# Mutating an antibody Fv against Hfq

The binder covered a surface made mostly of β-strands on Hfq, an RNA-binding protein from an unclassified *Hydrogenobaculum*. Valines, a tyrosine and an arginine lay on the strands, while adjoining loops supplied glutamates and another arginine.

Target sequence: MTENLQDKILEDAKEKGIEVVIYLTRGNRIVGKVLDQDKYTVLLKSESGTNLIYKHAISTVVIEEASEN

Starting Fv: VH: EVQLVESGGGLVQPGGSLRLSCAASGFTYKFGLTHWVRQAPGKGLEWVGAINMSAGVTNYADSVKGRFTISADTSKNTAYLQMNSLRAEDTAVYYCAREGSKYYLGVLQYWGQGTLVTVSS VL: DIQMTQSPSSLSASVGDRVTITCRASQVIDNKLAWYQQKPGKAPKLLIYAASTLQSGVPSRFSGSGSGTDFTLTISSLQPEDFATYYCQQTDIEPLTFGQGTKVEIK

Computed backbone of the complex, before any changes:
């Protein structure tokens, strides 16, 4: 089985309780904490509320491990 | 207190190259985007591109894609705009601008004074 | 890309007048809109973000309204220092895009 790096990065961010920046293929960004994920989606808590994001719409995930705000 | 200072503008011939700098001070965060916005004489504002300085993620307007490159030196808190294959329509005042927090994405809270680039024979 | 259509392109008004500038986005951007003031020879200055939130240090005569696609900047009582060009900008999707600008001239 091939390890899914996207799933691993998102699960690690969830476990550490750190914020991620998710760049969407539409061209916008969402900043928040990963609440959960499944095969096709990630659930993200942002300032504007809870977002269900389809993984095929993600272009880049940025994790800043030292950030605490 | 946040300050942005552009430098490196000047006169250059068509086809030439020029590198602009945007030195920032007063920021403790590195995750916000730094943007380049230009304004041709007597015209409106045009977004050129942006960089996430901590991650190096960049994006560009179609009008400059392939000719301009945004980079950063995080140790100097400085972003750069490398402009290649310059054309007369690239003549503008170039501003750098920065987002002020992760909660107001795309909002250009801080602006430098601008640096003039003139592309002329 | 999101096109921002701003109107009018210019206007003349007297000190004390109520001035209204409109901005329309080519698609829904919720409240992701900023307004900037630019005086000749100066960088733009942020006035309003999130459609209606006043930036710190901006006089209360400035207000913003709207959501979705239609937005308005209002100056309730125009002052001599408000002579400037005003830009709307959508903050939703890169490329970030600006309206064409509205030049406000004092009669």
């Amino acid at each position: 089985m091939t390890e899914n790096l996207q799933d691993k990065i998102l699960e690690d961010a969830k476990e550490k309780g750190i914020e991620v920046v998710i760049y969407l293929t539409r061209g916008n960004r969402i900043v928040g904490k990963v609440l959960d994920q499944d095969k096709y989606t990630v659930l993200l808590k942002s300032e504007s509320g809870t977002n269900l994001i389809y993984k095929h719409a993600i272009s880049t995930v940025v994790i800043e491990e030292a950030s605490e705000n | 207190e946040v300050q942005l200072v552009e430098s490196g503008g000047g006169l250059v011939q068509p086809g030439g190259s020029l590198r602009l700098s945007c030195a920032a001070s007063g920021f403790t965060y590195k995750f916000g985007l730094t943007h380049w916005v230009r304004q041709a004489p007597g015209k409106g504002l045009e977004w050129v591109g942006a960089i996430n300085m901590s991650a190096g993620v960049t994006n560009y307007a179609d009008s400059v894609k392939g000719r301009f490159t945004i980079s950063a030196d995080t140790s100097k808190n400085t972003a750069y705009l490398q402009m290649n294959s310059l054309r007369a329509e690239d003549t503008a005042v170039y501003y750098c601008a920065r987002e002020g927090s992760k909660y107001y994405l795309g909002v250009l809270q801080y602006w430098g004074q601008g640096t003039l680039v003139t592309v002329s024979s | 890309d999101i096109q921002m259509t701003q109107s009018p392109s210019s206007l003349s008004a007297s000190v004390g007048d109520r001035v209204t500038i409109t901005c329309r986005a080519s698609q829904v951007i919720d409240n992701k809109l900023a307004w900037y003031q630019q005086k000749p020879g100066k960088a733009p200055k942020l006035l309003i973000y999130a459609a209606s939130t006043l930036q710190s240090g901006v006089p209360s005569r400035f207000s913003g309204s709207g959501s979705g696609t239609d937005f308005t900047l209002t100056i309730s009582s125009l002052q001599p220092e408000d002579f400037a060009t005003y830009y709307c900008q959508q903050t939703d999707i890169e490329p970030l895009t600006f309206g064409q600008g509205t030049k406000v001239e004092i009669k």

All structures and binding effects described here were predicted by computation, not measured in a laboratory. Residues are numbered sequentially along each chain; H: and L: mark the binder's heavy and light chains, and target residues carry no prefix. Each candidate was made from the incumbent, the best design so far, and compared with it.

## H:S54K

The model suggested that H:S54K left affinity about where it was. In CDR-H2, H:Ser54 had made no steady target contact, and the lysine only grazed Glu64, forming no salt bridge. The serine stayed.

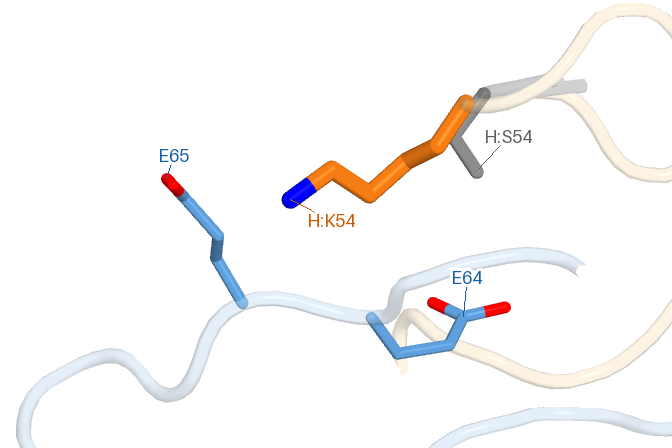
H:S54K is shown near Glu64 and Glu65, with the old side chain gray, the new one orange and target residues blue. Only one of the repeated predictions is pictured each time, with dashes for its possible hydrogen bonds; the text follows the consensus of the predictions, so the two can differ.

## H:V57D

The predicted effect of H:V57D on binding was unfavorable. H:Val57 in CDR-H2 had rested against Tyr23 and Thr60, whereas the candidate could not be placed with confidence. Burying a carboxylate there probably cost too much hydration.

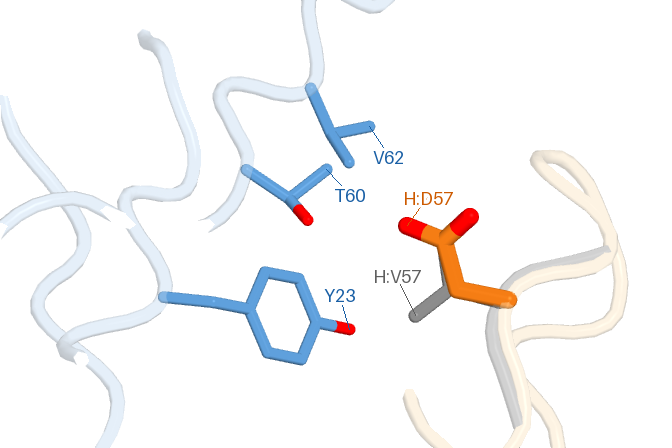
H:V57D is overlaid on the incumbent's pose beside Tyr23, Thr60 and Val62.

## H:G32E and H:N52L

Per the model, binding moved upward after H:G32E and H:N52L. In CDR-H2, H:Asn52 had hydrogen-bonded to Tyr23; leucine instead packed against Tyr23 and Val62, plausibly suiting this nonpolar patch. H:Phe31 also gained contact with Glu19. Neither H:Gly32 nor H:Glu32, in CDR-H1, touched the target steadily, but the mutations were not tested apart, so neither earned sole credit. Both were carried forward.

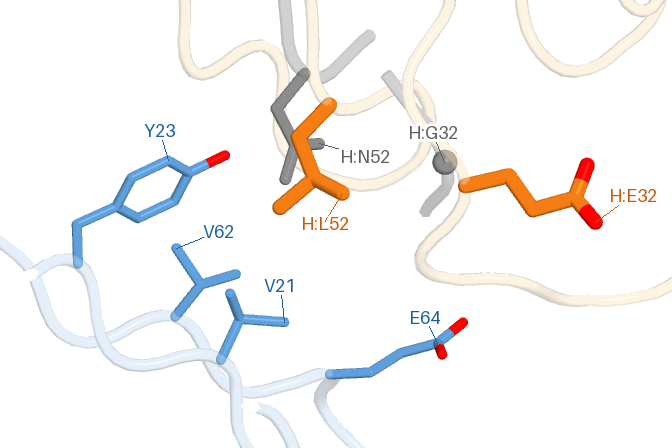
H:N52L and H:G32E are shown with Val21, Tyr23, Val62 and Glu64.

## H:K30R and H:F31P

Judged against the incumbent, H:K30R with H:F31P conferred diminished predicted binding. In CDR-H1, H:Lys30 had formed a salt bridge with Glu64, and H:Phe31 had lain against Glu19, Val21 and Glu64. No reliable pose emerged. Proline removes the aromatic ring and constrains the backbone, although the arginine may also have contributed.

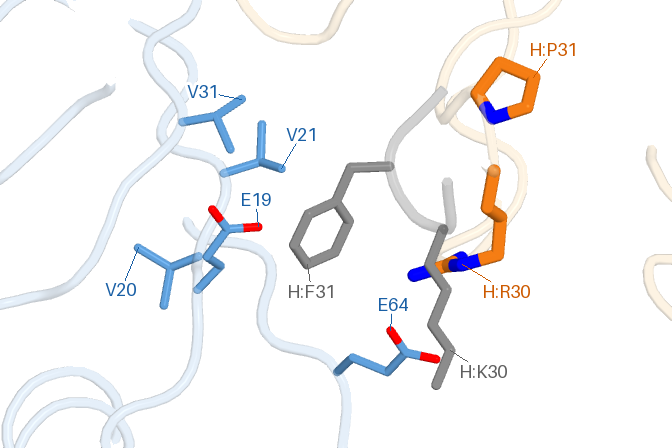
H:F31P and H:K30R are overlaid on the incumbent's pose near Glu19, Val21 and Glu64.

## H:F31M

The model suggested that H:F31M left affinity far lower than before. The packing of H:Phe31 against Glu19, Val21 and Glu64 gave way to an uncertain complex. Because methionine is also hydrophobic, the ring's flat, rigid shape probably mattered.

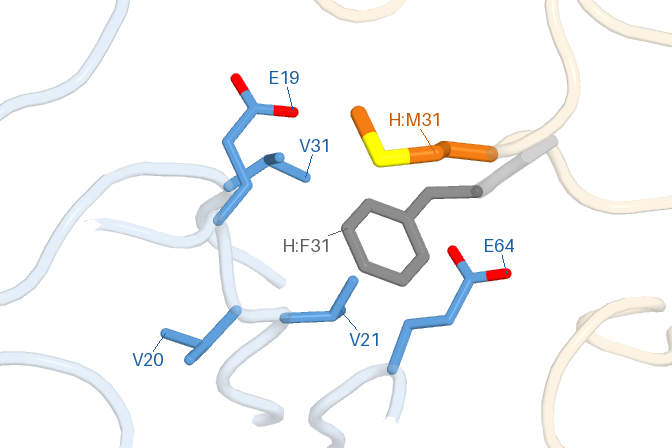
H:F31M is overlaid on the incumbent's pose near Glu19, Val21 and Glu64.

## H:Y103F

The computed effect of H:Y103F on binding was essentially null. Either ring at this CDR-H3 position leaned on Glu47, implying that the hydroxyl added little. The incumbent kept its tyrosine.

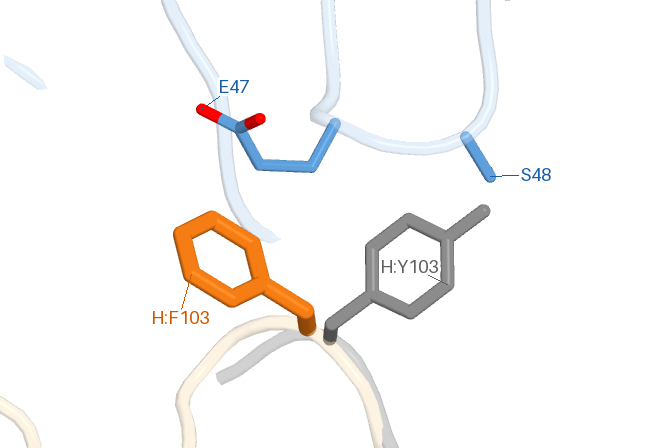
H:Y103F is shown beside Glu47 and Ser48.

## L:D92E

Modelled binding moved downward after L:D92E. H-bonding and charge had joined L:Asp92, in CDR-L3, to Arg26 in a salt bridge, but the candidate had no dependable pose. Glutamate preserves the charge, so its extra methylene may have spoiled the geometry.

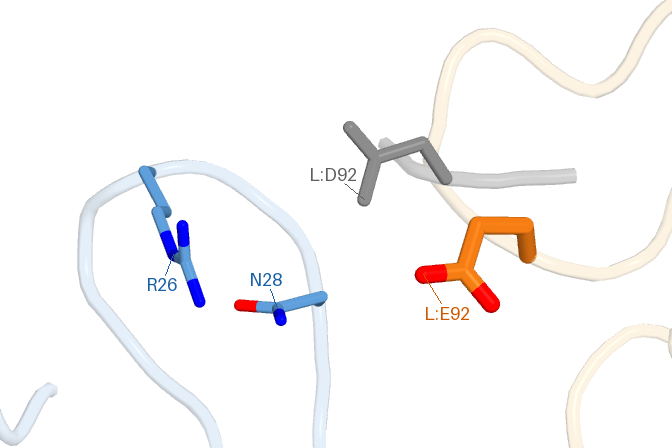
L:D92E is shown with Arg26 and Asn28.

## L:E94W

Against the incumbent, L:E94W conferred greatly diminished predicted binding. L:Glu94 in CDR-L3 had shared a backbone-to-backbone hydrogen bond with Gly27. The candidate's placement was uncertain, but a bulky, rigid indole may not have fitted where the two main chains met.

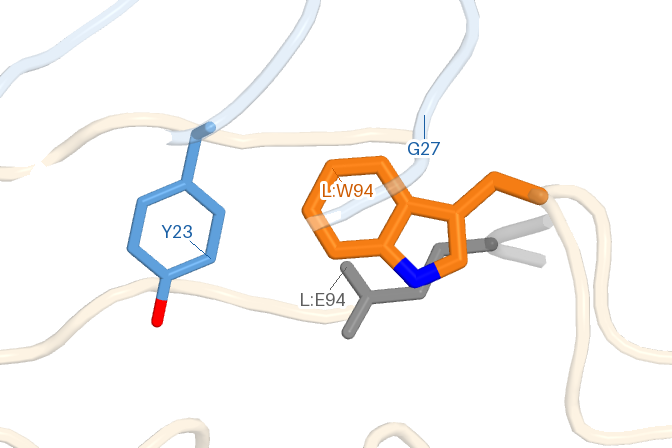
L:E94W is shown with Tyr23 and Gly27.

## H:L105R

The model suggested that H:L105R left affinity much lower. H:Leu105 in CDR-H3 had packed against Arg29 and Val31, and its replacement yielded no trustworthy complex. A positive charge was presumably unwelcome beside another arginine and a nonpolar valine.

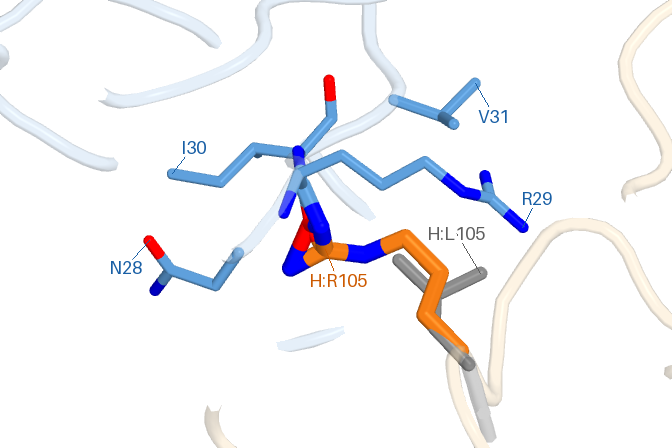
H:L105R is shown with Asn28, Arg29, Ile30 and Val31.

## H:E99Y

The predicted effect of H:E99Y was strongly unfavorable. H:Glu99 in CDR-H3 had formed a salt bridge with Arg29, which neutral tyrosine could not reproduce. That loss may explain why no convincing pose was found.

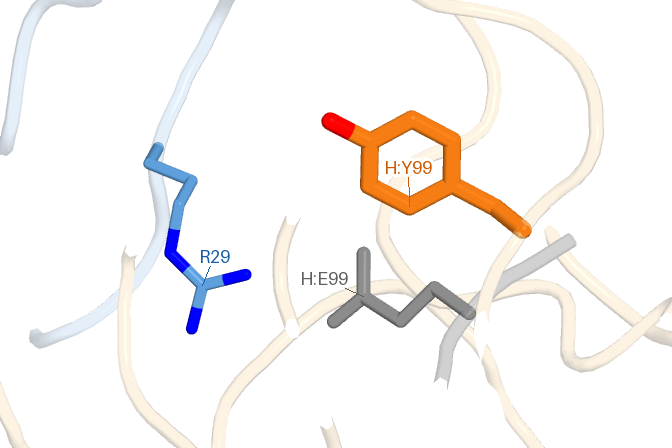
H:E99Y is shown beside Arg29.

## H:L105Y

Per the model, binding moved sharply downward after H:L105Y. Leucine had contacted Arg29 and Val31; the tyrosine's contacts could not be established. One possible cause was a polar hydroxyl forced into a site with no room or partner for it.

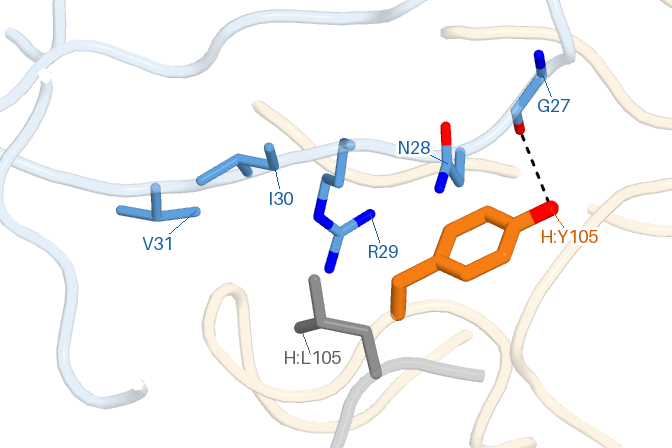
H:L105Y is shown along the target strand from Gly27 to Val31.

## H:L52K

Judged against the incumbent, H:L52K conferred weaker computed binding. H:Leu52 had sat against Tyr23 and Val62, while the lysine candidate lacked a reliable pose. This largely nonpolar patch probably offered little compensation for burying a charge.

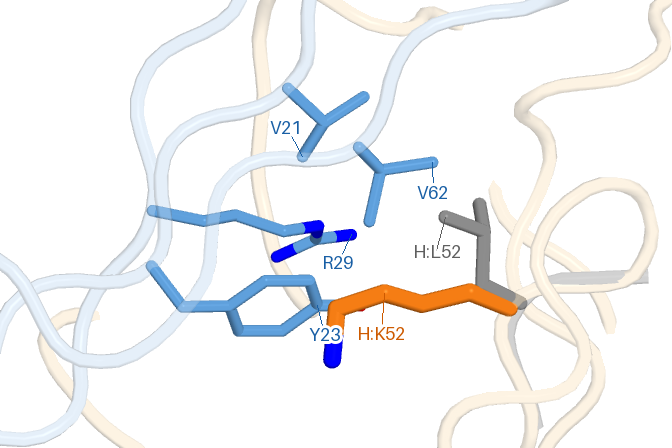
H:L52K is overlaid on the incumbent's pose with Val21, Tyr23, Arg29 and Val62.

## H:L105F

The model suggested that H:L105F left affinity higher than before. Where leucine had met Arg29 and Val31, phenylalanine lay against Asn28 and Arg29. Nearby, H:Lys102 gained packing with Val31 and a backbone hydrogen bond to Arg29. The flat ring apparently suited this strand, and the contrast with tyrosine pointed to the hydroxyl as the earlier liability. This candidate became the incumbent.

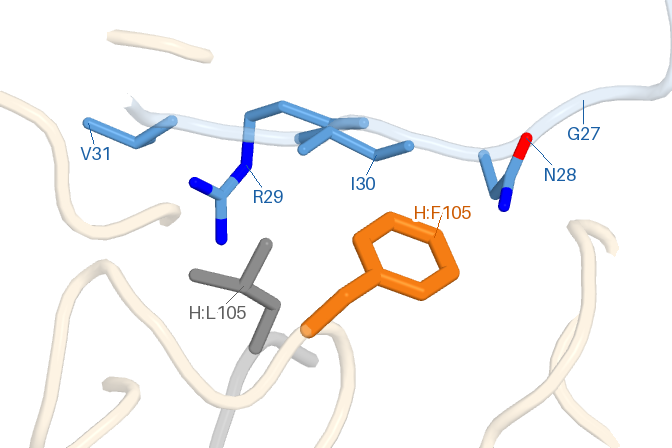
H:L105F is shown along the target strand from Gly27 to Val31.

## H:E99G

The computed effect of H:E99G was strongly unfavorable. Glycine removed the side chain that had paired with Arg29, and the complex became uncertain. Since both large and small neutral replacements fared badly, the missing charge was the likeliest common cause.

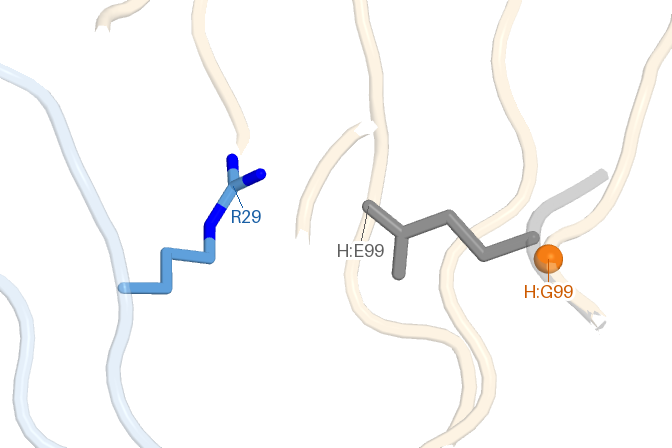
H:E99G is shown beside Arg29.

## H:K30R and H:F105W

Modelled binding fell steeply after H:K30R and H:F105W. In the incumbent, H:Lys30 only brushed Glu64, while H:Phe105 rested on Asn28 and Arg29. The candidate could not be confidently positioned. Tryptophan may have been too large, but neither mutation was tested alone, so the blame could not be assigned.

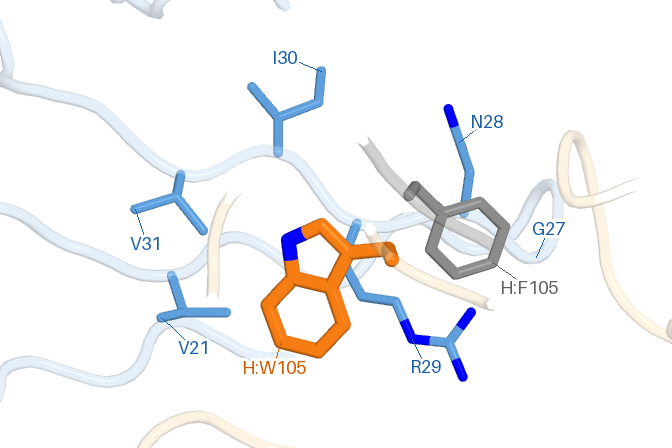
H:F105W is shown with Val21 and the target strand from Gly27 to Val31.

## L:E94M

Judged against the incumbent, L:E94M conferred greatly improved predicted binding. Methionine kept the glutamate's main-chain hydrogen bond with Gly27 and added packing against that residue. Elsewhere, H:Lys30 gained a hydrogen bond to the Ile63 backbone, and L:Asp92 a backbone hydrogen bond to Asn28. A slender, flexible, nonpolar side chain could probably settle over the glycine as tryptophan could not. The mutation was kept.

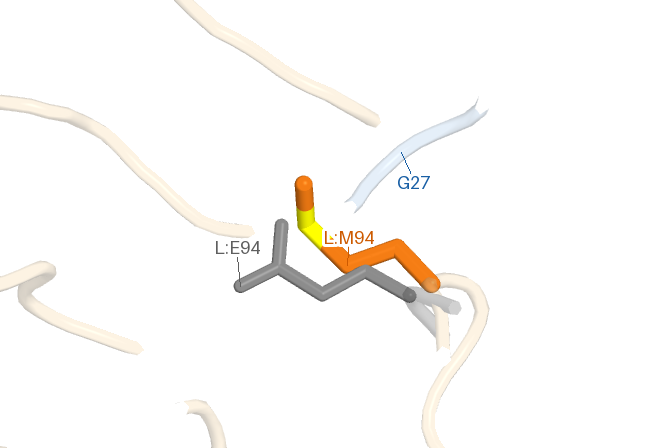
L:E94M is shown beside Gly27.

## The resulting design and the target's preferences

The best design carried H:G32E, H:N52L, H:L105F and L:E94M. It was predicted to bind far better than the starting Fv, although its interface was modelled with only moderate confidence.

Final Fv: VH: EVQLVESGGGLVQPGGSLRLSCAASGFTYKFELTHWVRQAPGKGLEWVGAILMSAGVTNYADSVKGRFTISADTSKNTAYLQMNSLRAEDTAVYYCAREGSKYYFGVLQYWGQGTLVTVSS VL: DIQMTQSPSSLSASVGDRVTITCRASQVIDNKLAWYQQKPGKAPKLLIYAASTLQSGVPSRFSGSGSGTDFTLTISSLQPEDFATYYCQQTDIMPLTFGQGTKVEIK

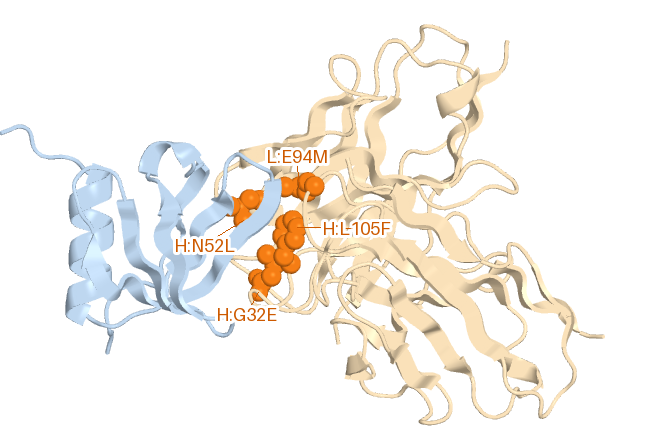
The final complex is shown with Hfq pale blue, the binder pale orange and side chains that differ from the start as orange spheres.

The predictions favored a binder that engaged the strand from Gly27 to Val31 at several points. Acidic H:Glu99 paired with Arg29, the unsubstituted ring of H:Phe105 covered Asn28 and Arg29, and flexible, nonpolar L:Met94 lay over Gly27. On the patch formed by Val21, Tyr23 and Val62, they favored aromatic H:Phe31 and aliphatic H:Leu52, although the leucine's benefit was seen only together with H:Glu32. H:Lys102 formed salt bridges with Glu19 and Glu64 in the final model but was never varied.

The predictions disfavored lysine in place of H:Leu52, aspartate in place of H:Val57, lengthening L:Asp92, removing the ring of H:Phe31 and neutralizing H:Glu99. They also argued against arginine, tyrosine and possibly tryptophan at H:105, and against tryptophan at L:94.